# Mutational Analysis of a Nanobody Designed Against an HMA Domain-Containing Protein

The target is an HMA domain-containing protein from *Aequorivita*.

Target sequence: MFELTTLDLNQTTTLNQQVLVFGSNIDTQLKETVVKVLLQDLPGVTDISVDRDNWERILRLECNPEVPSDLVVAKVRSIGFKCYELVG

Starting nanobody sequence, numbered sequentially: EVQLVESGGGLVQPGGSLRLSCVGSGRTFILYNVGWYRQAPGQEPEFLARIEVLDNTDYADSVKGRFTISRDLAKSTVYLQMDYLKPEDTAVYYCNAVNVVTGAEAWGQGTQVTVSS

Folding the sequences together gives this model.
């Protein structure tokens, strides 16, 4: 069906991951579970973790490089959370 | 999308109690605000209670203090505990769920509650 050259090169590129890191108010197991379910349906997300012990309640995403951080912020805010990308 | 199944209705004497259950299907059920409504024959549907995604609750004045909404996430179930039931609580009770991301809405088929001697 497809030639190896075009799609395979793009497939290799799409396996690269970025890490996005956000501050939040995710301070309970319920909030963590909600945000994980919310973001698991977002295309390109491969891992979601929350450090609730950190004072900023760090939300960490591993995802495809094409996932915009602004999209993540907007989605998380849309269900009532605080969320802001951490500069770095 | 999400399907809802109510249970727990039945015949109860005045002053009695019932607990209704609304079981939701699918992994995204946790992203729904879930509520209870009732409708008696010839009446408009009446909002009773809602539990939001982050566990905030809201009650109609007519049932405040007598009805309690709660959720068990492990069982994908929302409950309506109904205490001090009166004949005027007789109705079909419906579970409603609204996805807070998409706005998608689902209704159960209803469960009959009859309060009579």
């Amino acid at each position: 069906m497809f030639e190896l050259t075009t799609l395979d090169l793009n497939q290799t590129t799409t396996l690269n991951q970025q890490v996005l890191v956000f501050g939040s108010n995710i301070d309970t197991q319920l909030k963590e579970t909600v945000v994980k379910v919310l973001l698991q349906d977002l295309p390109g997300v491969t891992d979601i973790s929350v450090d609730r012990d950190n004072w900023e309640r760090i939300l960490r995403l591993e995802c495809n490089p094409e996932v915009p951080s602004d999209l993540v912020v907007a989605k998380v805010r849309s269900i009532g959370f605080k969320c802001y990308e951490l500069v770095g | 999308e999400v399907q809802l199944v109510e249970s727990g209705g039945g015949l109860v004497q005045p002053g009695g109690s019932l607990r209704l259950s609304c079981v939701g299907s699918g992994r995204t059920f946790i992203l729904y605000n879930v509520g209870w409504y009732r409708q008696a024959p010839g009446q408009e549907p009446e909002f009773l209670a809602r539990i939001e995604v982050l566990d905030n609750t809201d009650y109609a004045d007519s049932v405040k203090g007598r009805f309690t909404i709660s959720r068990d996430l492990a069982k994908s179930t929302v409950y309506l505990q109904m205490d001090y039931l009166k004949p005027e609580d007789t109705a079909v009770y419906y579970c409603n769920a609204v996805n807070v991301v998409t706005g998608a809405e689902a209704w159960g088929q209803g469960t009959q509650v009859t309060v009579s001697s």

All structures and binding effects described here are computational predictions, not experimental measurements.

## Step 1. I30V + L54F + D55N

After I30V + L54F + D55N, the predicted affinity for the target is higher. In CDR2, the binder's L54 rests against target F81, whereas the larger F54 also reaches K31 and V34. Its neighbour D55 lies against target L30, which N55 only grazes. In CDR1, V30 keeps the isoleucine's contacts with target T33, V34 and V37. Elsewhere, binder T28 gains contact with target V37, while V100 loosens from target I79.

The broader nonpolar surface of F54 is a plausible source of the gain, although no mutation is isolated. This variant becomes the parent.

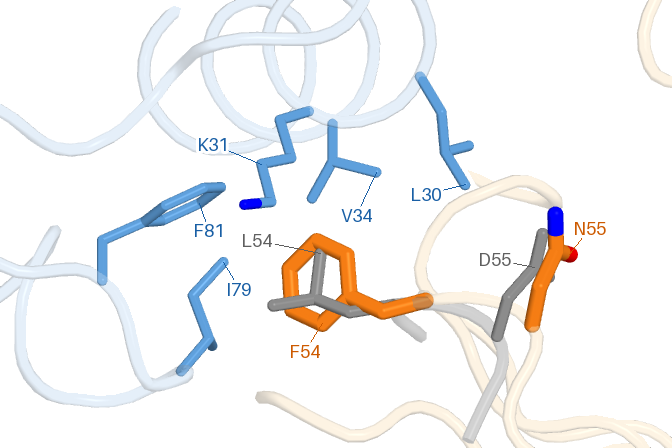
L54F and D55N near target L30, K31, V34 and F81, with old side chains in gray, new ones in orange and target residues in blue. Each close-up shows one of several predicted models, with close polar atoms joined by dashes; some don't hold up in repeat predictions, and the text doesn't count them.

## Step 2. R27S + L31Y + F54L

In the R27S + L31Y + F54L variant, the binder's predicted hold is much weaker. In the parent, CDR1 residue R27 hydrogen-bonds to target Q40, and L31 sits against target V37 and L38. Serine may be too short for that bond, tyrosine may crowd the aliphatic patch, and F54L removes the aromatic ring. The variant cannot be placed reliably on the target, so these remain inferences, and the parent stays.

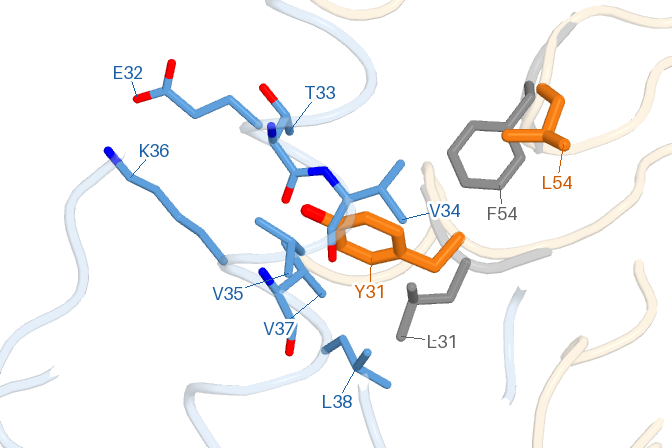
F54L and L31Y, laid onto the parent's pose, near target V34, V37 and L38.

## Step 3. V53A + V100F

In our computational screen, V53A + V100F is predicted to weaken binding greatly. The parent's V53, in CDR2, rests on target V34, and V100, in CDR3, skims target I79. Alanine could leave a gap at the first site, and phenylalanine could overfill the second. No dependable complex emerges to distinguish these possibilities, and the pair is dropped.

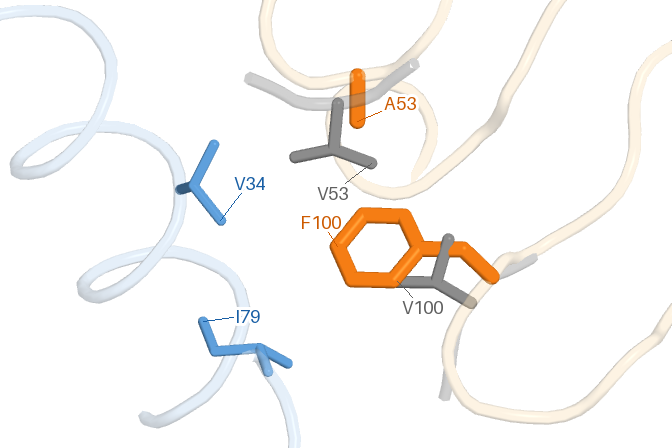
V53A and V100F beside target V34 and I79.

## Step 4. V30D + V53I + N55Y

After V30D + V53I + N55Y, the computed affinity is far lower. The binding geometry becomes uncertain. Aspartate puts a charge where binder V30 meets target T33, V34 and V37, and burying a carboxylate on such a largely nonpolar surface is usually costly. The other mutations add bulk near target V34 and L30 and may also contribute. The parent is retained.

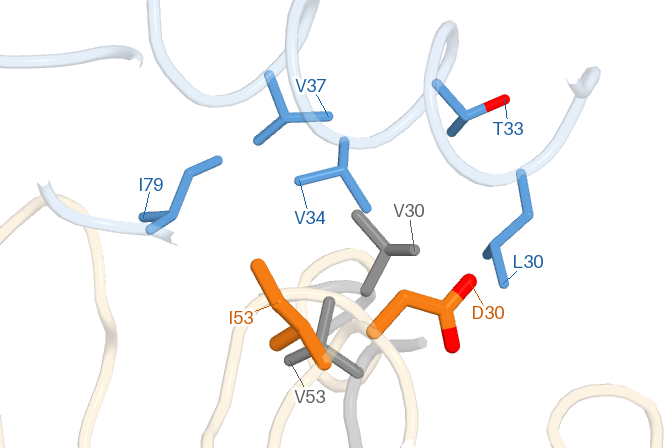
V30D and V53I near target L30, T33, V34 and V37.

## Step 5. R27I + L31V + V53T

In the R27I + L31V + V53T variant, the modelled hold on the target is much weaker. Isoleucine cannot reproduce the arginine's hydrogen bond to target Q40, valine shortens the reach toward target V37 and L38, and threonine brings a hydroxyl to the contact with target V34. Any of these could explain why no trustworthy pose is found. None is kept.

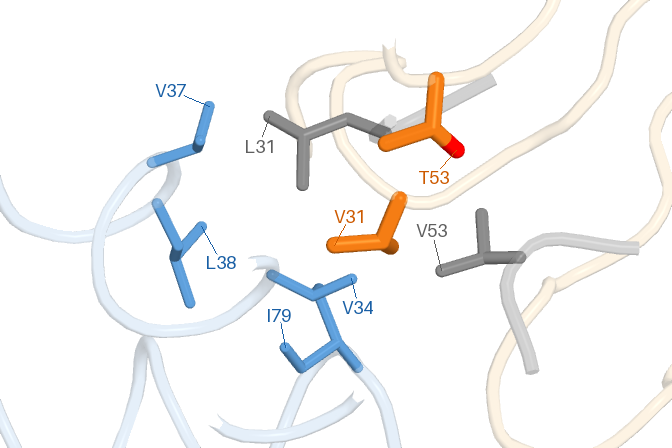
L31V and V53T near target V34, V37 and L38.

## Step 6. L31R + V101F

L31R + V101F is predicted to weaken binding severely. Arginine introduces a charge where the binder's leucine covers target V37 and L38. In CDR3, a bulky ring replaces V101, which only brushes target L38, K75 and I79. Polarity and crowding are both possible causes, but the variant's placement is unresolved, and the parent stands.

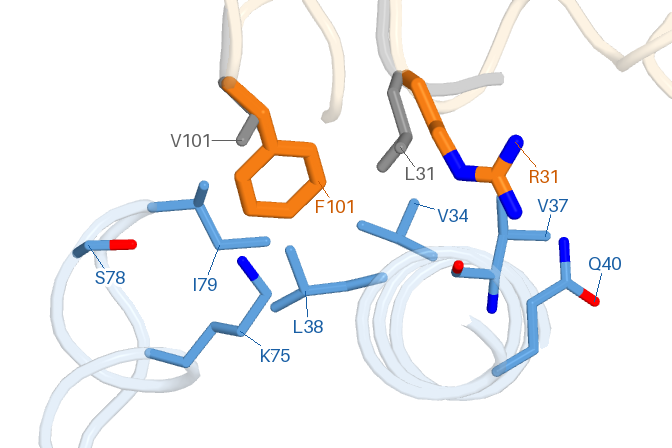
L31R and V101F, laid onto the parent's pose, near target V37, L38, K75 and I79.

## Step 7. L31Q + F54H + V101I

After L31Q + F54H + V101I, the expected affinity is far lower. Glutamine and histidine roughly preserve the sizes of binder L31 and F54, but bring polar atoms toward target V37, L38, V34 and F81. This suggests that size alone is insufficient, although the extra bulk at binder position 101 may also matter. The model yields no credible complex, and the variant is discarded.

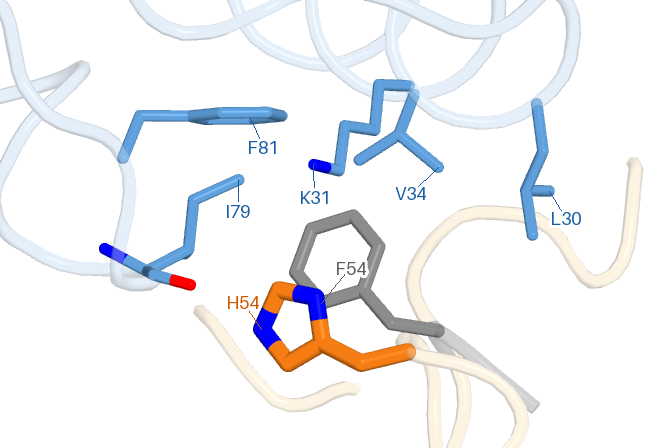
F54H, laid onto the parent's pose, near target K31, V34 and F81.

## Step 8. V100I

In the V100I variant, the binder's predicted hold is stronger. The valine makes only glancing contact with target I79, whereas isoleucine settles against it. One additional carbon appears to close the gap while preserving the β-branched shape. The gain belongs to this single mutation, which is carried into the new parent.

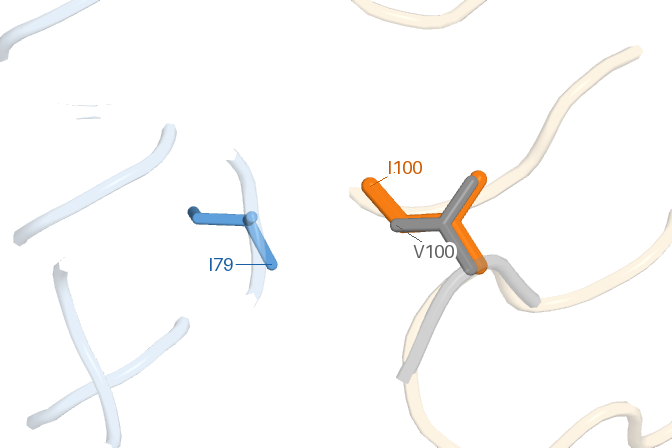
V100I beside target I79.

## Step 9. V53Y

Our screen predicts that V53Y weakens binding sharply. The binder's compact valine fits against target V34, but with tyrosine there is no well-defined binding mode. Because nothing else changes, the loss can be assigned to this position, where a large, polar-tipped ring probably cannot be accommodated. V53 is kept.

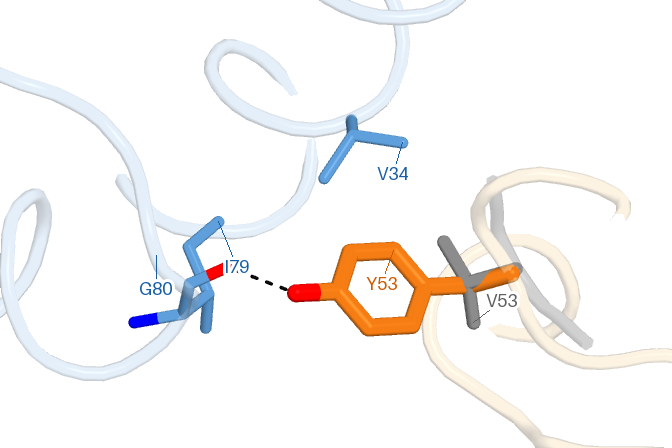
V53Y near target V34, I79 and G80.

## Step 10. R27T + V53I

After R27T + V53I, the predicted affinity is much lower. In the current parent, binder R27 forms a salt bridge with target D41; the short, neutral threonine loses it and merely grazes target V37 and Q40. Although larger than valine, I53 makes only slight contact with target V34 and L30. Binder F54 gains contact with target L30, but this evidently does not compensate. Lost charge pairing and a poorer fit may both contribute, and the parent is unchanged.

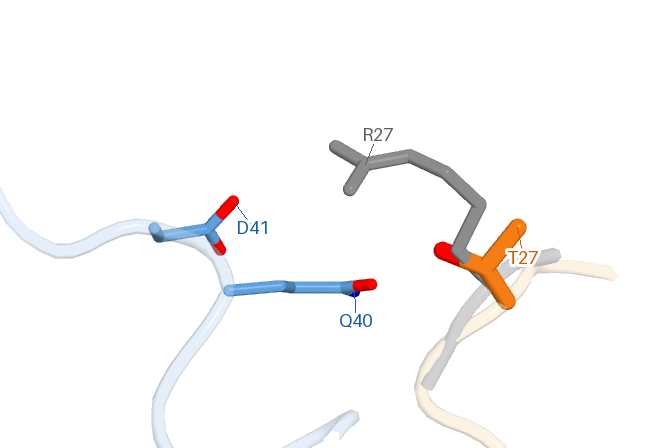
R27T beside target Q40 and D41.

## Step 11. V30I + V101A

In the V30I + V101A variant, the computed hold on the target is stronger. Restoring the binder's original I30 preserves the contacts with target T33, V34 and V37, while A101, like the valine before it, only skims target L38 and I79. The new contacts arise elsewhere: binder L31 extends to target V34, and F54 to target L30.

A fuller side chain at position 30, a smaller one at 101, or both may let the loops seat more closely. Both mutations pass into the new parent.

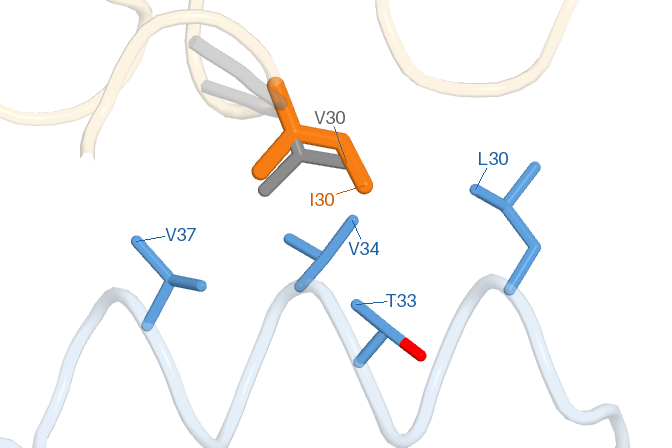
V30I near target L30, T33, V34 and V37.

## Step 12. A101M

A101M is predicted to weaken binding greatly. Methionine presses against target L38 and I79, which alanine hardly reaches, but binder L31 loses its contact with target V34. The longer side chain may prop the interface open, so that closer contact at one position costs fit at another. Alanine is retained.

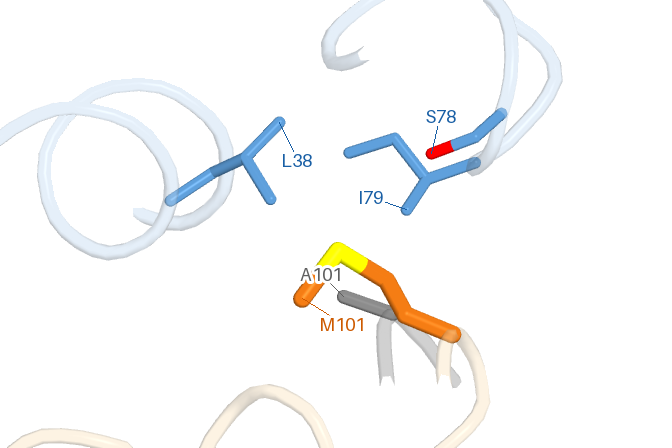
A101M near target L38, S78 and I79.

## Step 13. T28V + A101L

After T28V + A101L, the modelled affinity is far lower. Valine is similar in shape to the CDR1 threonine that lies against target V37, but lacks its hydroxyl. Leucine again adds bulk near target L38 and I79. Crowding would agree with the A101M result, although the complex is too uncertain to show it and T28V cannot be excluded. Neither mutation is adopted.

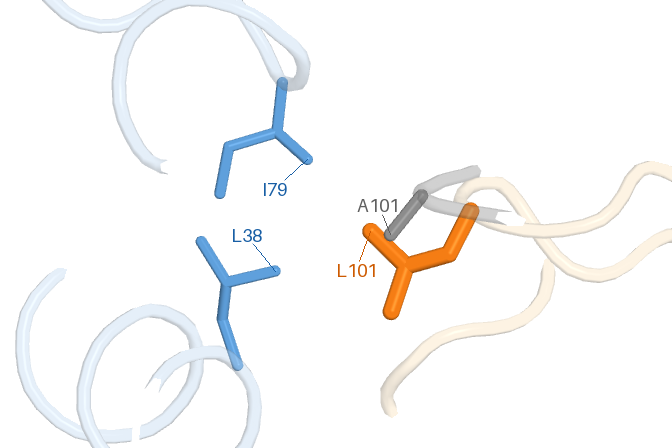
A101L beside target L38 and I79.

## Step 14. T28I + F54S + I100T

In the T28I + F54S + I100T variant, the predicted hold is much weaker. Serine removes the ring that spans target L30, K31, V34 and F81, threonine offers less nonpolar surface to target I79, and isoleucine adds bulk beside target V37. Depleting the hydrophobic contacts of CDR2 and CDR3 together may explain the absence of a reliable pose. The parent remains.

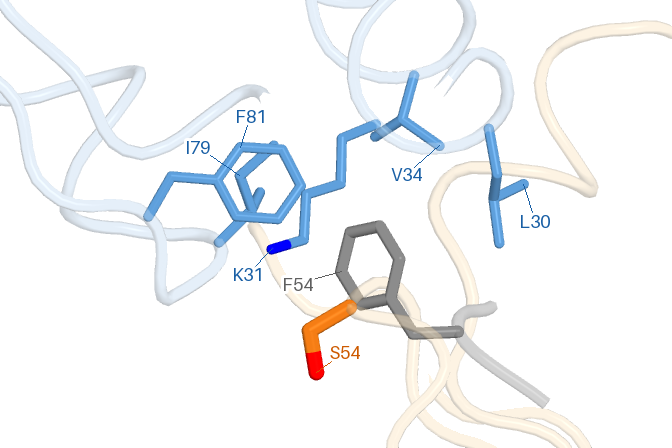
F54S near target L30, K31, V34 and F81.

## Step 15. T28R + F54L

In our computational screen, T28R + F54L is predicted to weaken binding. Binder R28 exchanges the threonine's packing against target V37 for a hydrogen bond to that residue's backbone and a salt bridge with target D41. L54 still contacts target L30, K31 and F81, but no longer V34.

Exposed polar interactions compete with water and may not repay the lost packing, although the two mutations are not tested separately. The pair is set aside.

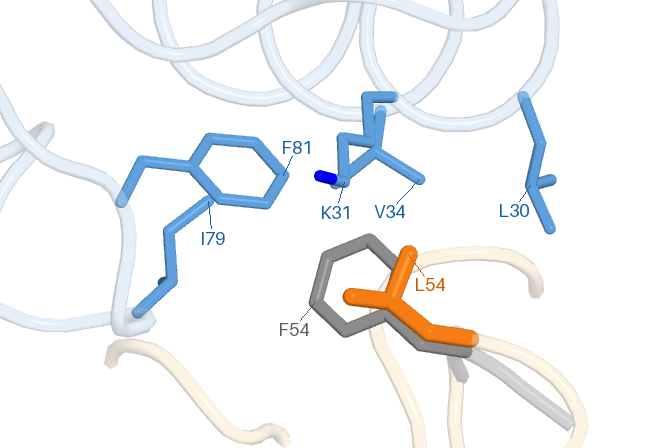
F54L near target L30, K31, V34 and F81.

## Step 16. L31Y + I100L

After L31Y + I100L, the expected affinity is much lower. Tyrosine must occupy the site where binder L31 meets target V34, V37 and L38, while leucine shifts the branch point of the side chain facing target I79. Either change in shape could disturb the fit, but no dependable arrangement is available to inspect. The parent is kept.

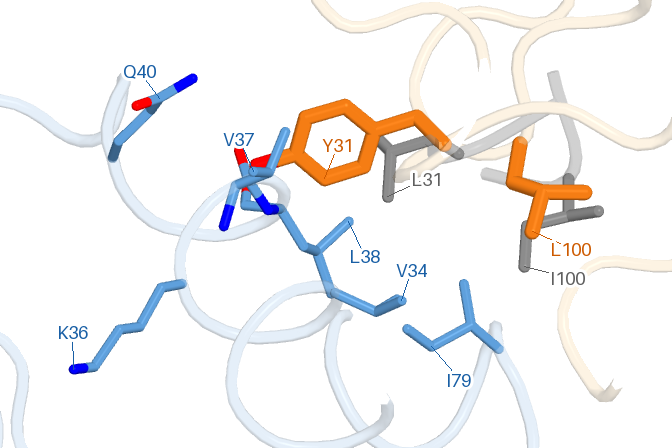
I100L and L31Y, laid onto the parent's pose, near target V34, V37, L38 and I79.

## Step 17. N55G

In the N55G variant, the binder's predicted hold is essentially unchanged. The asparagine only brushes target L30, and glycine makes no persistent contact with the target. This side chain therefore seems to contribute little. With no clear gain, the parent keeps N55.

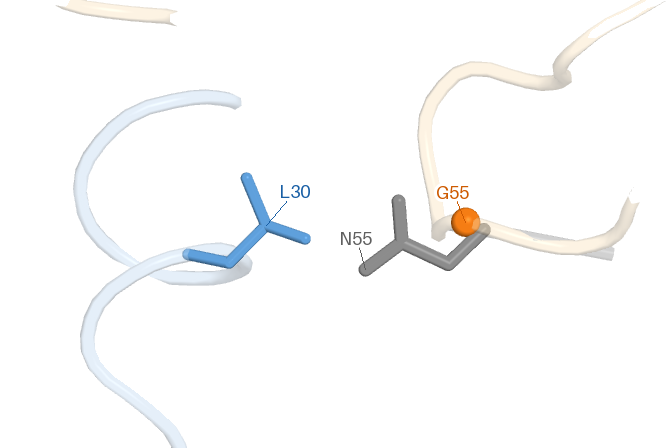
N55G beside target L30.

## Step 18. L31F

L31F is predicted to weaken binding severely. Phenylalanine is hydrophobic, like the leucine it replaces against target V34, V37 and L38, yet the variant has no well-defined pose. Hydrophobicity alone is thus insufficient. Together with the smaller and more polar replacements, all tested in combination, this suggests a site that needs both the shape and the nonpolar character of leucine. L31 stays.

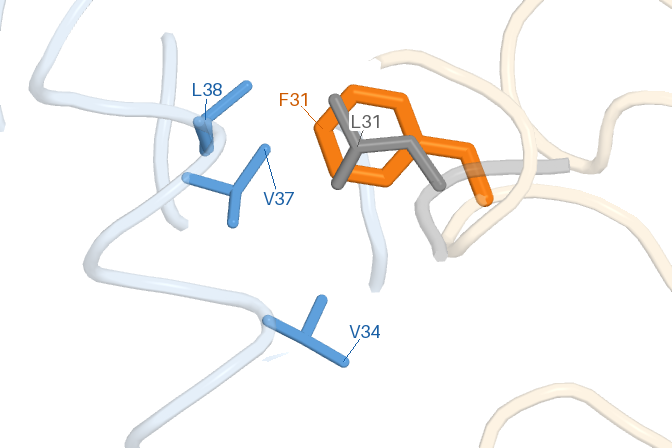
L31F near target V34, V37 and L38.

## Step 19. R27Q + V53A + F54G

After R27Q + V53A + F54G, the computed affinity is far lower. Glutamine could still hydrogen-bond to target Q40, but cannot form the arginine's salt bridge with D41. Alanine and glycine strip away most of the CDR2 surface that covers target L30, K31, V34 and F81. These combined losses probably explain why the binder cannot be placed with confidence, and the parent is retained.

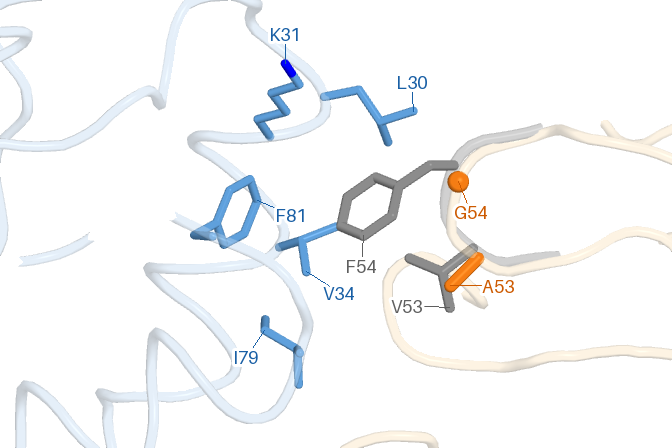
F54G and V53A, laid onto the parent's pose, near target L30, K31, V34 and F81.

## Final design and the requirements of the target

The best design is the one from step 11, which differs from the start by L54F + D55N + V100I + V101A. It is predicted to bind far more strongly than the starting nanobody, and its interface is modelled with confidence.

Final sequence: EVQLVESGGGLVQPGGSLRLSCVGSGRTFILYNVGWYRQAPGQEPEFLARIEVFNNTDYADSVKGRFTISRDLAKSTVYLQMDYLKPEDTAVYYCNAVNIATGAEAWGQGTQVTVSS

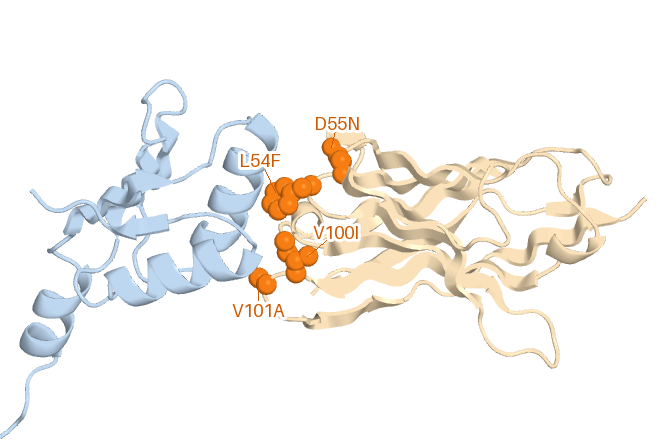
The whole final complex, with the target in pale blue, the binder in pale orange and the side chains that differ from the start as orange spheres.

The predictions favor a closely fitted hydrophobic surface over the target's helical residues, centred on V34 and V37. In the binder's CDR1, this means a branched aliphatic residue at position 30, leucine at 31 and threonine at 28. R27 supplies a polar anchor to target Q40 and D41, although it is never mutated alone. In CDR2, the predictions favor a compact valine at 53 against target V34 and phenylalanine at 54 across target L30, K31, V34 and F81, while position 55 tolerates the loss of its side chain. In CDR3, they favor isoleucine at 100 against target I79 and a small residue at 101.

The clearest features to avoid, each supported by a single mutation, are aromatic rings at binder positions 31 and 53 and a long side chain at 101. Combined mutations also argue, less directly, against charged or polar groups on the hydrophobic patch, shrinking F54 and replacing R27. Across these predictions, an added contact is worthwhile only when it preserves the fit of the surrounding residues.